The target was a VOC domain-containing protein, possibly represented here by a single domain.

Target sequence: MPVDGRSHIRLARPSRDLAVAERFWADGLGLSVLWRAAGGSEPGEHDLLMLGWPDADWHLELVTEAAHPVEPRPTEEDLLVIYVDGPVPDDLVARLEAHGGRRVESPNPYWNEWGVTLEDPDGYRLVLCRRGWSNR

The starting design, a minibinder of 66 residues with three helices: SSEEWYEDNYGPPTPKAIARNLRLTREPQGEELREAIEAGDPERASLVIDRLENALRILAAKAAAL

Backbone model:
């Protein structure tokens, strides 16, 4: 199949400041920087930062283009949920907040009950959920 | 050119693209490390070093796969 459960997922989003976002996602959450690019002189050539785990089938890509900036416009229901399958450590939440994150209330009470919601520096929401998940 | 830029960053890694990524990884983090040292901030300096080590390991793995 051209698309299936093994297809790699890239989730790309605009960011106001890649260095600031890197602090949250790498220093705070612990993602690895997988790749970087510097934009060229041509339209559409972005500064970019790819974050994730080298052995995962997904990564997050943050992009900015000084010539044609795109303002991040996340809604409070645009979520990236990571299932921790165990307690969400208080020191992890504190570390995320120390690196540009902000803990917020979710409009969905499920995430307030079972998780911690944080905004990254661009307002994108990360949920750390104490439950597990498998599609199997 | 745009075509070259897209292939360098979205296509299969090449030796030139990996070398450029090494420079883009090393230079900004070297500057951040200097700033952390000047601020007397050993925790920030340690995070910068950890970040650099992880990124270099990933680039080394890409280079080894060529």
């Amino acid at each position: 199949m051209p698309v299936d459960g093994r297809s790699h997922i890239r989730l790309a989003r605009p960011s106001r400041d890649l260095a600031v976002a890197e602090r949250f996602w790498a220093d705070g959450l612990g993602l690895s920087v997988l790749w970087r690019a510097a934009g060229g002189s041509e339209p559409g050539e972005h500064d970019l930062l790819m974050l994730g785990w080298p052995d995962a089938d997904w990564h997050l890509e943050l992009v900015t283009e000084a010539a044609h900036p795109v303002e991040p416009r996340p809604t409070e229901e645009d979520l990236l949920v990571i299932y921790v399958d165990g307690p969400v450590p208080d020191d992890l939440v504190a570390r995320l907040e120390a690196h540009g994150g902000r803990r917020v209330e979710s409009p969905n009470p499920y995430w307030n009950e079972w998780g911690v919601t944080l905004e990254d520096p661009d307002g994108y929401r990360l949920v750390l959920c104490r439950r597990g998940w498998s599609n199997r | 050119s745009s075509e070259e830029w897209y292939e360098d960053n979205y296509g299969p890694p090449t030796p030139k693209a990996i070398a450029r990524n090494l420079r883009l990884t090393r230079e900004p983090q070297g500057e951040e490390l200097r700033e952390a040292i000047e601020a007397g901030d050993p925790e920030r300096a340690s995070l910068v070093i950890d970040r650099l080590e992880n990124a270099l390991r990933i680039l080394a793995a890409k280079a080894a796969a060529l």

The site centred on a target strand running from S32 to A37, which displayed W35 and R36. On one side lay the target's A38–H46 loop and strand residues R10, L48, M50 and E61; on the other was a helix bearing E22, R23, A26 and D27, with H99 nearby. Binder helix 1 lay against the loop, helix 2 along the strand, and helix 3 reached from the target helix to W35.

Every structure and every effect on binding described here was computed, and none was measured. Each mutant was made from the working design, the best so far, and compared with it.

With S1A, A17G and R51Y together, predicted engagement of the target waned. The mutant could not be placed reliably, so its new contacts were unknown. Binder S1 had only grazed target E45, but A17 had rested on target W35, and R51 had formed salt bridges with target E22 and D27. Glycine removes a packing methyl and tyrosine removes a charge, and either might have mattered.

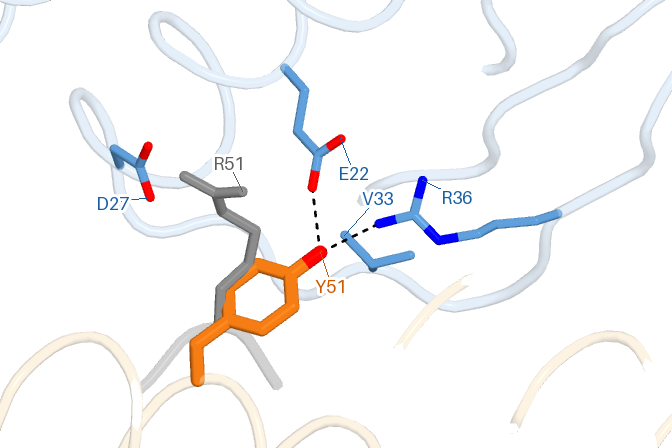
R51Y near target E22, D27, V33 and R36, with the old side chain gray, the new one orange and target residues blue. The close-ups each come from a single predicted structure, whose polar contacts are dashed; the discussion ignores those that don't recur across predictions.

Next to the working design, the D8E, A17I, R51Q mutant was predicted to bind far worse, and it had no dependable pose. Binder D8, in helix 1, had made only glancing contact with target W35. Isoleucine at 17 needed more room against that ring, while neutral glutamine at 51 could not keep the salt bridges. The effects could not be separated.

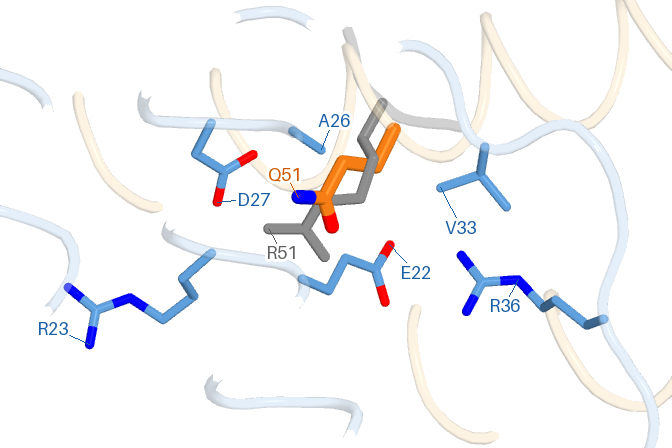
R51Q laid onto the earlier design's pose, with target E22, R23, A26, D27, V33 and R36.

Introduced together, A17W, T25E and R51F were a large setback for predicted binding, again leaving the pose uncertain. Binder T25, in helix 2, had scarcely reached target R36. A glutamate there might in principle pair with the arginine, but any benefit would have been hidden by a very bulky residue at 17 and an uncharged ring at 51.

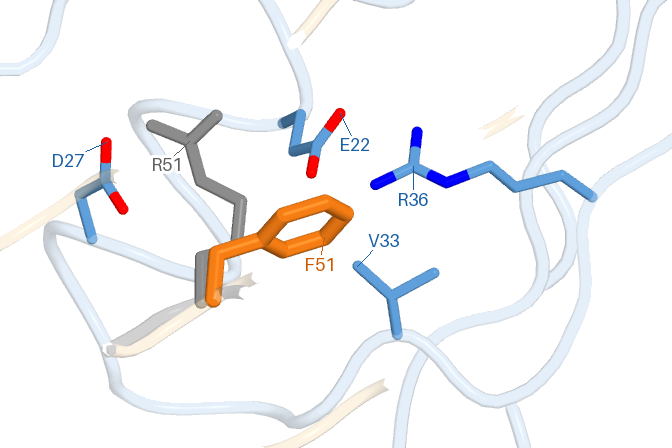
R51F laid onto the earlier design's pose, with target E22, D27, V33 and R36.

With N21Q, modelled engagement persisted about unchanged. In helix 2, N21 had packed against target W35 and hydrogen-bonded to the backbone of R36. The longer glutamine did both and also packed against R36. Elsewhere, binder L47 gained contact with target H99 and binder L59 lost contact with W35. Either amide apparently served, and the working design kept N21.

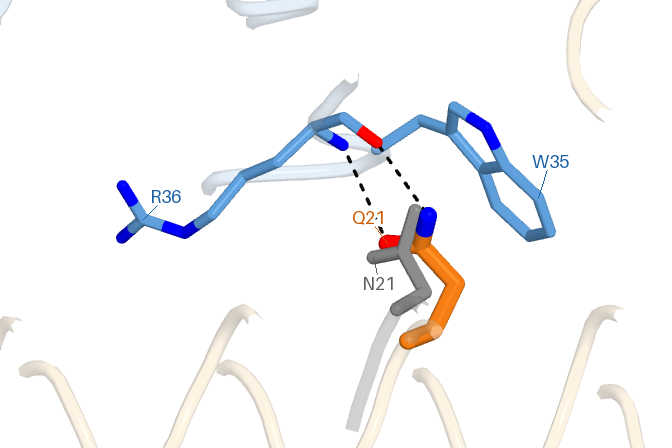
N21Q beside target W35 and R36.

The W5F mutant was predicted to bind better than the working design. In helix 1, W5 had hydrogen-bonded to the backbone of target A38 and leaned on E45, H46 and L48. Phenylalanine gave up that bond and the H46 contact, but packed against A37, A38 and G39 as well as E45 and L48. Binder Y6 gained a hydrogen bond to target H46, and binder S2 traded one with target E45 for one with the P43 backbone. The smaller ring probably sat more snugly against the loop. W5F was carried forward.

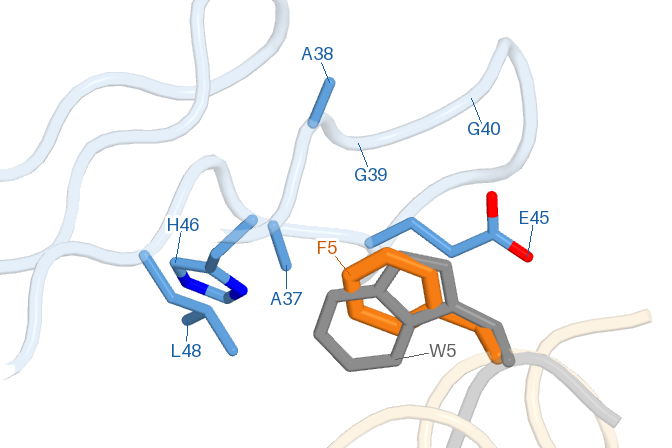
W5F among target A37, A38, G39, G40, E45, H46 and L48.

L24F was a setback for computed binding. The helix 2 leucine had covered target R36, A37 and A38, whereas phenylalanine reached only the alanines. Binder F5 also lost contact with target A38, and binder N21 with R36. A rigid ring may have fitted this stretch poorly and disturbed its neighbours.

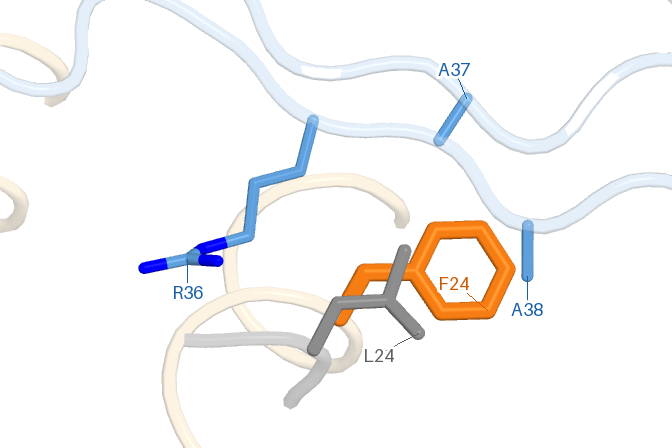
L24F against target R36, A37 and A38.

Predicted engagement intensified with P28Y. The proline, in helix 2, had made no consistent contact, while tyrosine packed against target R36. Binder N21 and L24 no longer packed on that arginine, and binder R51 gained contact with target A26. Aromatic rings pair well with arginine side chains, and removing a proline may also have steadied the helix. Y28 joined the working design.

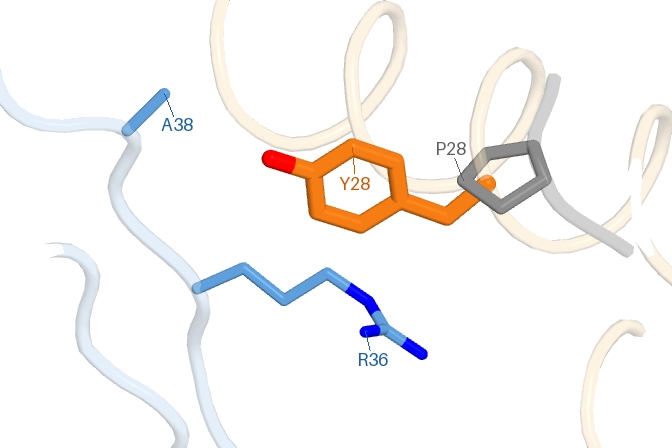
P28Y near target R36 and A38.

Compared with that design, the L24R mutant was expected to bind worse. Leucine had by then been touching target A37 and A38; arginine kept both and added R36. Despite the wider contact, a positive charge beside target R36 was plausibly unfavourable, and binder E32 also ended up near the like-charged target E22. Together with L24F, this suggested that a medium-sized aliphatic residue suited position 24.

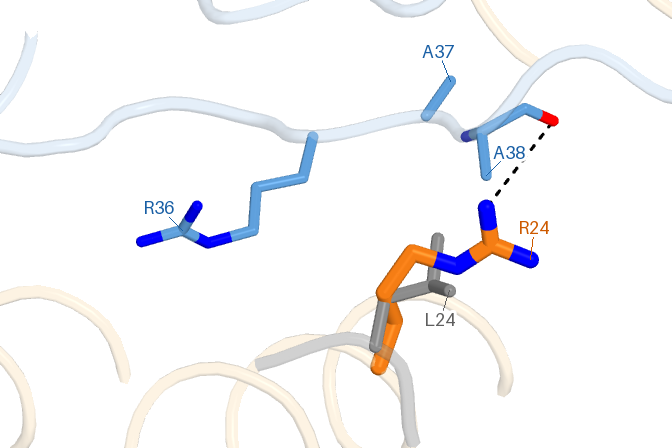
L24R against target R36, A37 and A38.

F5E was a large setback for predicted binding and left no reliable pose. The phenylalanine had been nestled among target A37, A38, G39, E45 and L48. Glutamate would put a negative charge against mostly nonpolar groups and next to the acidic E45, which probably explained the loss.

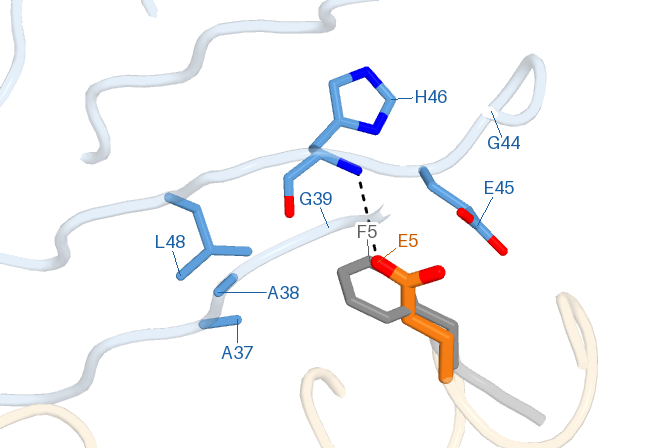
F5E among target A37, A38, G39, G44, E45, H46 and L48.

With R44E, computed engagement waned. In helix 3, R44 had sat close to target R23, a pairing of like charges, and glutamate replaced this with a salt bridge. Binder E32 again came near target E22, but the contacts did not clearly explain the result. A new salt bridge was evidently no guarantee of a better prediction.

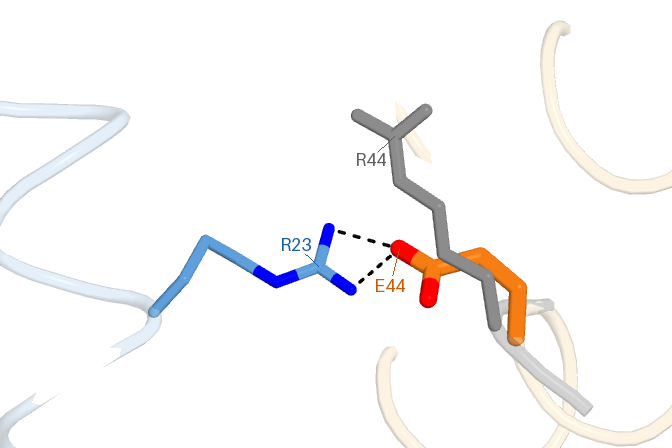
R44E beside target R23.

The L47R mutant was modelled as binding worse than the working design. Leucine, in helix 3, had packed against target D27. Arginine kept that contact and also packed against and hydrogen-bonded to target H99, while distant binder S2 lost a hydrogen bond to target E42. The local contacts offered no reason for the decline.

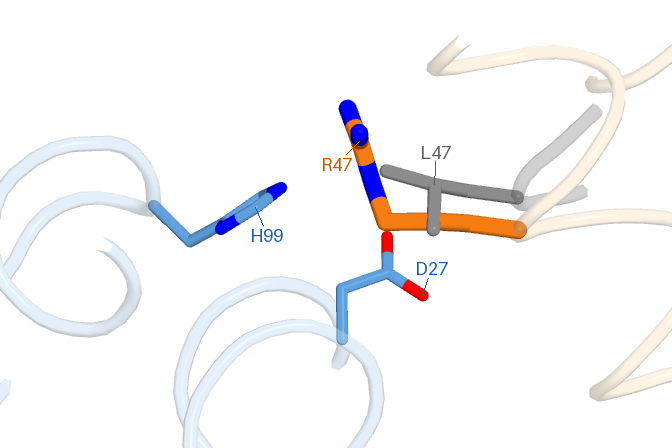
L47R beside target D27 and H99.

In combination, S1M, F5M and R51F were a large setback for predicted binding, with no trustworthy pose. Binder S1 had only brushed target E42 and E45. The other substitutions removed the ring against the target loop and the salt bridges to target E22 and D27, so both ends of the interface were altered at once and the blame could not be apportioned.

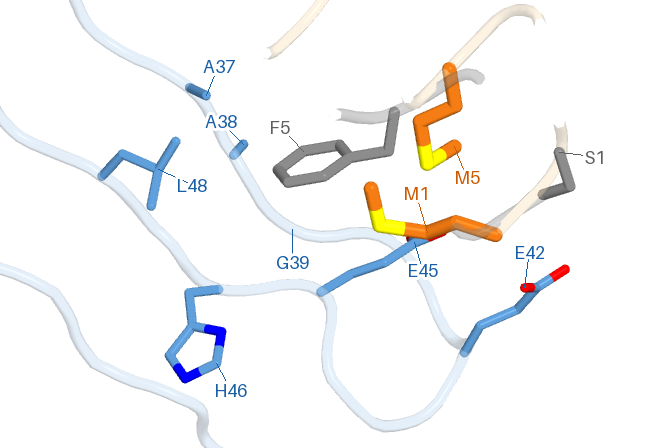
F5M and S1M laid onto the earlier design's pose, with target A37, A38, G39, E42, E45, H46 and L48.

Under Y10F, A17I and L24G together, predicted engagement fell sharply, and the mutant could not be positioned with confidence. Binder Y10, in helix 1, had packed against target R10, L48, M50 and E61 and hydrogen-bonded to E61. Phenylalanine lacks the hydroxyl for that bond, isoleucine added bulk against target W35, and glycine removed the side chain covering target A37 and A38. Any of these could have contributed.

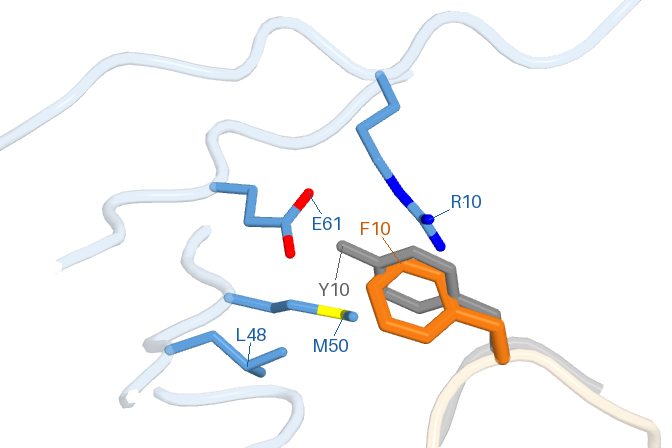
Y10F among target R10, L48, M50 and E61.

Next to the working design, the R44W, L47E, N54R mutant was predicted to bind better. All of these lay in helix 3. W44 packed against target R23, replacing a like-charge pairing with an aromatic face. E47 kept the packing on target D27, despite sharing its charge, and packed against and hydrogen-bonded to target H99. R54 preserved the asparagine's hydrogen bond to target S32 and added bonds to the backbone of G30 and L31. Binder R51 also gained contact with target V33. The gain belonged to the set, which was carried forward whole.

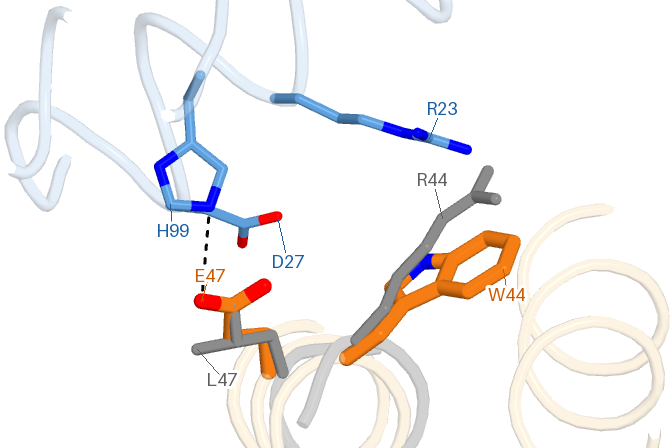
L47E and R44W beside target R23, D27 and H99.

Introduced into this design, R54I was a large setback for computed binding. Isoleucine merely packed against target S32, with none of the arginine's hydrogen bonds to G30, L31 and S32. Binder A17 and I18 also lost contact with target W35. This patch appeared to need hydrogen-bond donors, though the comparison did not show how much arginine had added over the original asparagine.

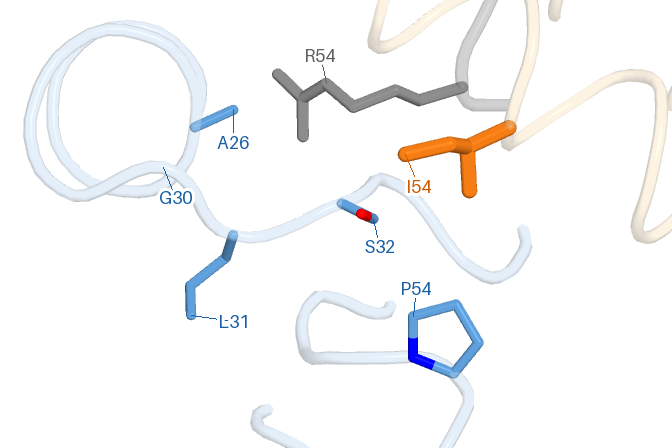
R54I near target A26, G30, L31, S32 and P54.

Modelled engagement intensified with T25F. Threonine had hardly touched target R36, whereas phenylalanine packed against both R36 and V33, and binder Q29 gained a hydrogen bond to R36. One helical turn from Y28, the new ring probably filled unused space and helped enclose the arginine. F25 entered the working design.

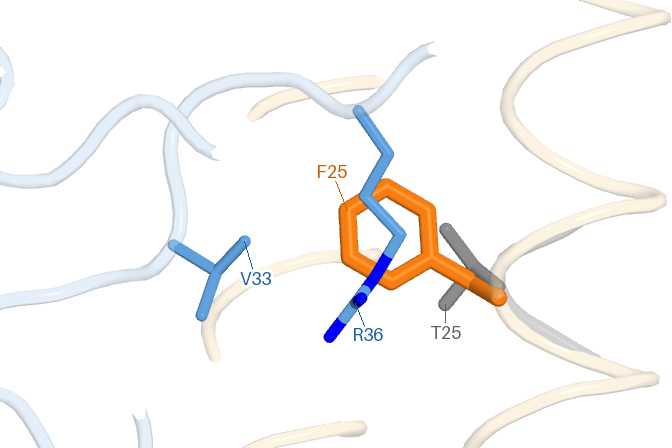
T25F against target V33 and R36.

The N21A mutant was predicted to bind far worse than the working design, and its pose was uncertain. Alanine could neither hydrogen-bond to the backbone of target R36 nor offer much surface to W35. Since glutamine had been tolerated, an amide able to reach the strand's backbone seemed to be what mattered.

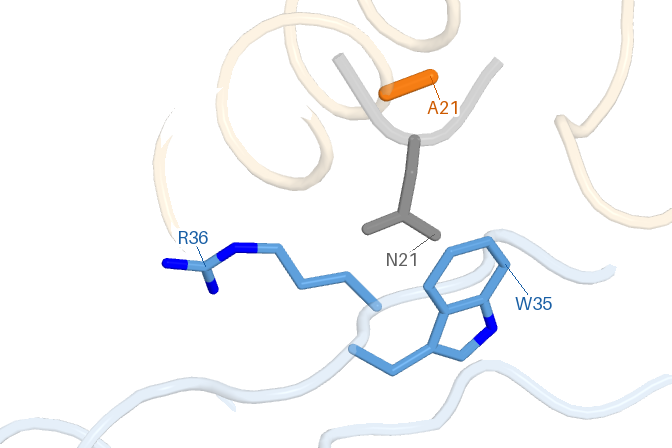
N21A beside target W35 and R36.

On its own, F5M was a setback for predicted binding. Of the phenylalanine's packing partners, target A37, A38, G39, E45 and L48, methionine retained only E45. Binder S2 lost hydrogen bonds to target E42 and E45, although binder R20 gained one to the backbone of target A38. Hydrophobicity alone was apparently insufficient, and a flat ring may have helped seat the start of helix 1.

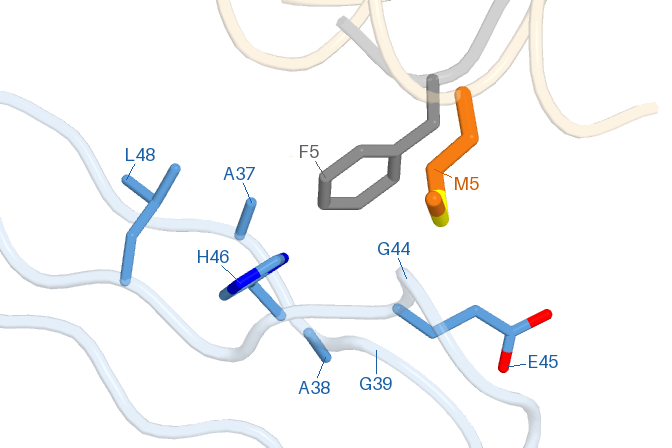
F5M among target A37, A38, G39, G44, E45, H46 and L48.

With A17F, predicted engagement dropped steeply and no reliable pose emerged. The alanine, in helix 2, had lain directly against target W35, probably leaving no room for a ring. This suggested that bulk at 17 could also have hurt the earlier mutants carrying A17I or A17W.

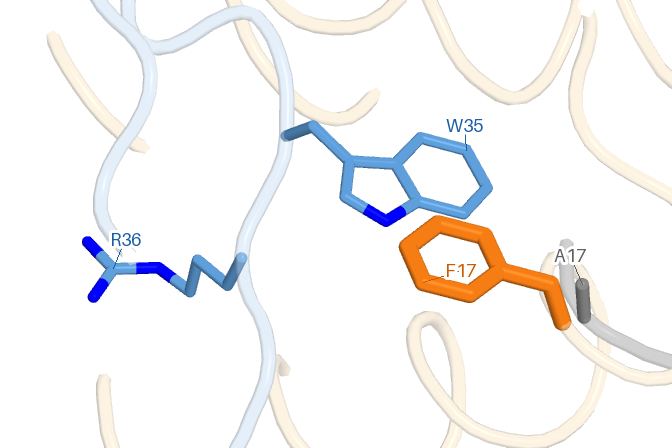
A17F laid onto the earlier design's pose, with target W35 and R36.

The best design overall carried W5F, T25F, P28Y, R44W, L47E and N54R. It was predicted to bind far better than the starting design, and its interface was modelled with confidence.

Final sequence: SSEEFYEDNYGPPTPKAIARNLRLFREYQGEELREAIEAGDPEWASEVIDRLERALRILAAKAAAL

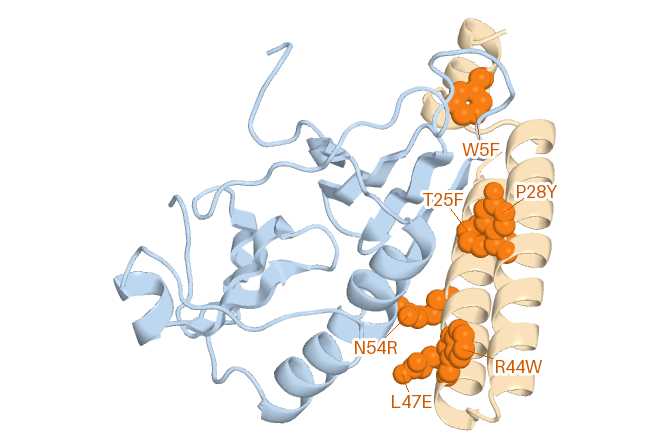
The final complex, with the target pale blue, the binder pale orange and side chains that differ from the start shown as orange spheres.

The predictions favoured a binder that wrapped target W35 and R36. Around W35, this meant alanine at binder position 17 and an amide at 21 that bonded to the R36 backbone, supported by N9, I18, L59 and K62. Around R36, it meant aromatic rings at 25 and 28, with leucine at 24 covering target A37 and A38. At the target loop, phenylalanine at 5 was preferred to tryptophan, methionine or glutamate. Binder S2 and Y6 supplied hydrogen bonds to that loop and Y10 bonded to target E61, though none of these was tested alone.

Along helix 3, the predictions favoured a hydrogen-bond donor such as arginine at 54 for target G30 to S32, with W44 and E47 supported only as part of a set. Binder R51 paired with target E22 and D27, and every mutant lacking it fared worse, though always alongside other substitutions. The changes to avoid were bulk at 17, truncation at 21, a ring or positive charge at 24, a charge or flexible chain at 5, and a nonpolar residue at 54. Glutamate at 44 and arginine at 47 also lowered predicted binding, even though each added a polar contact.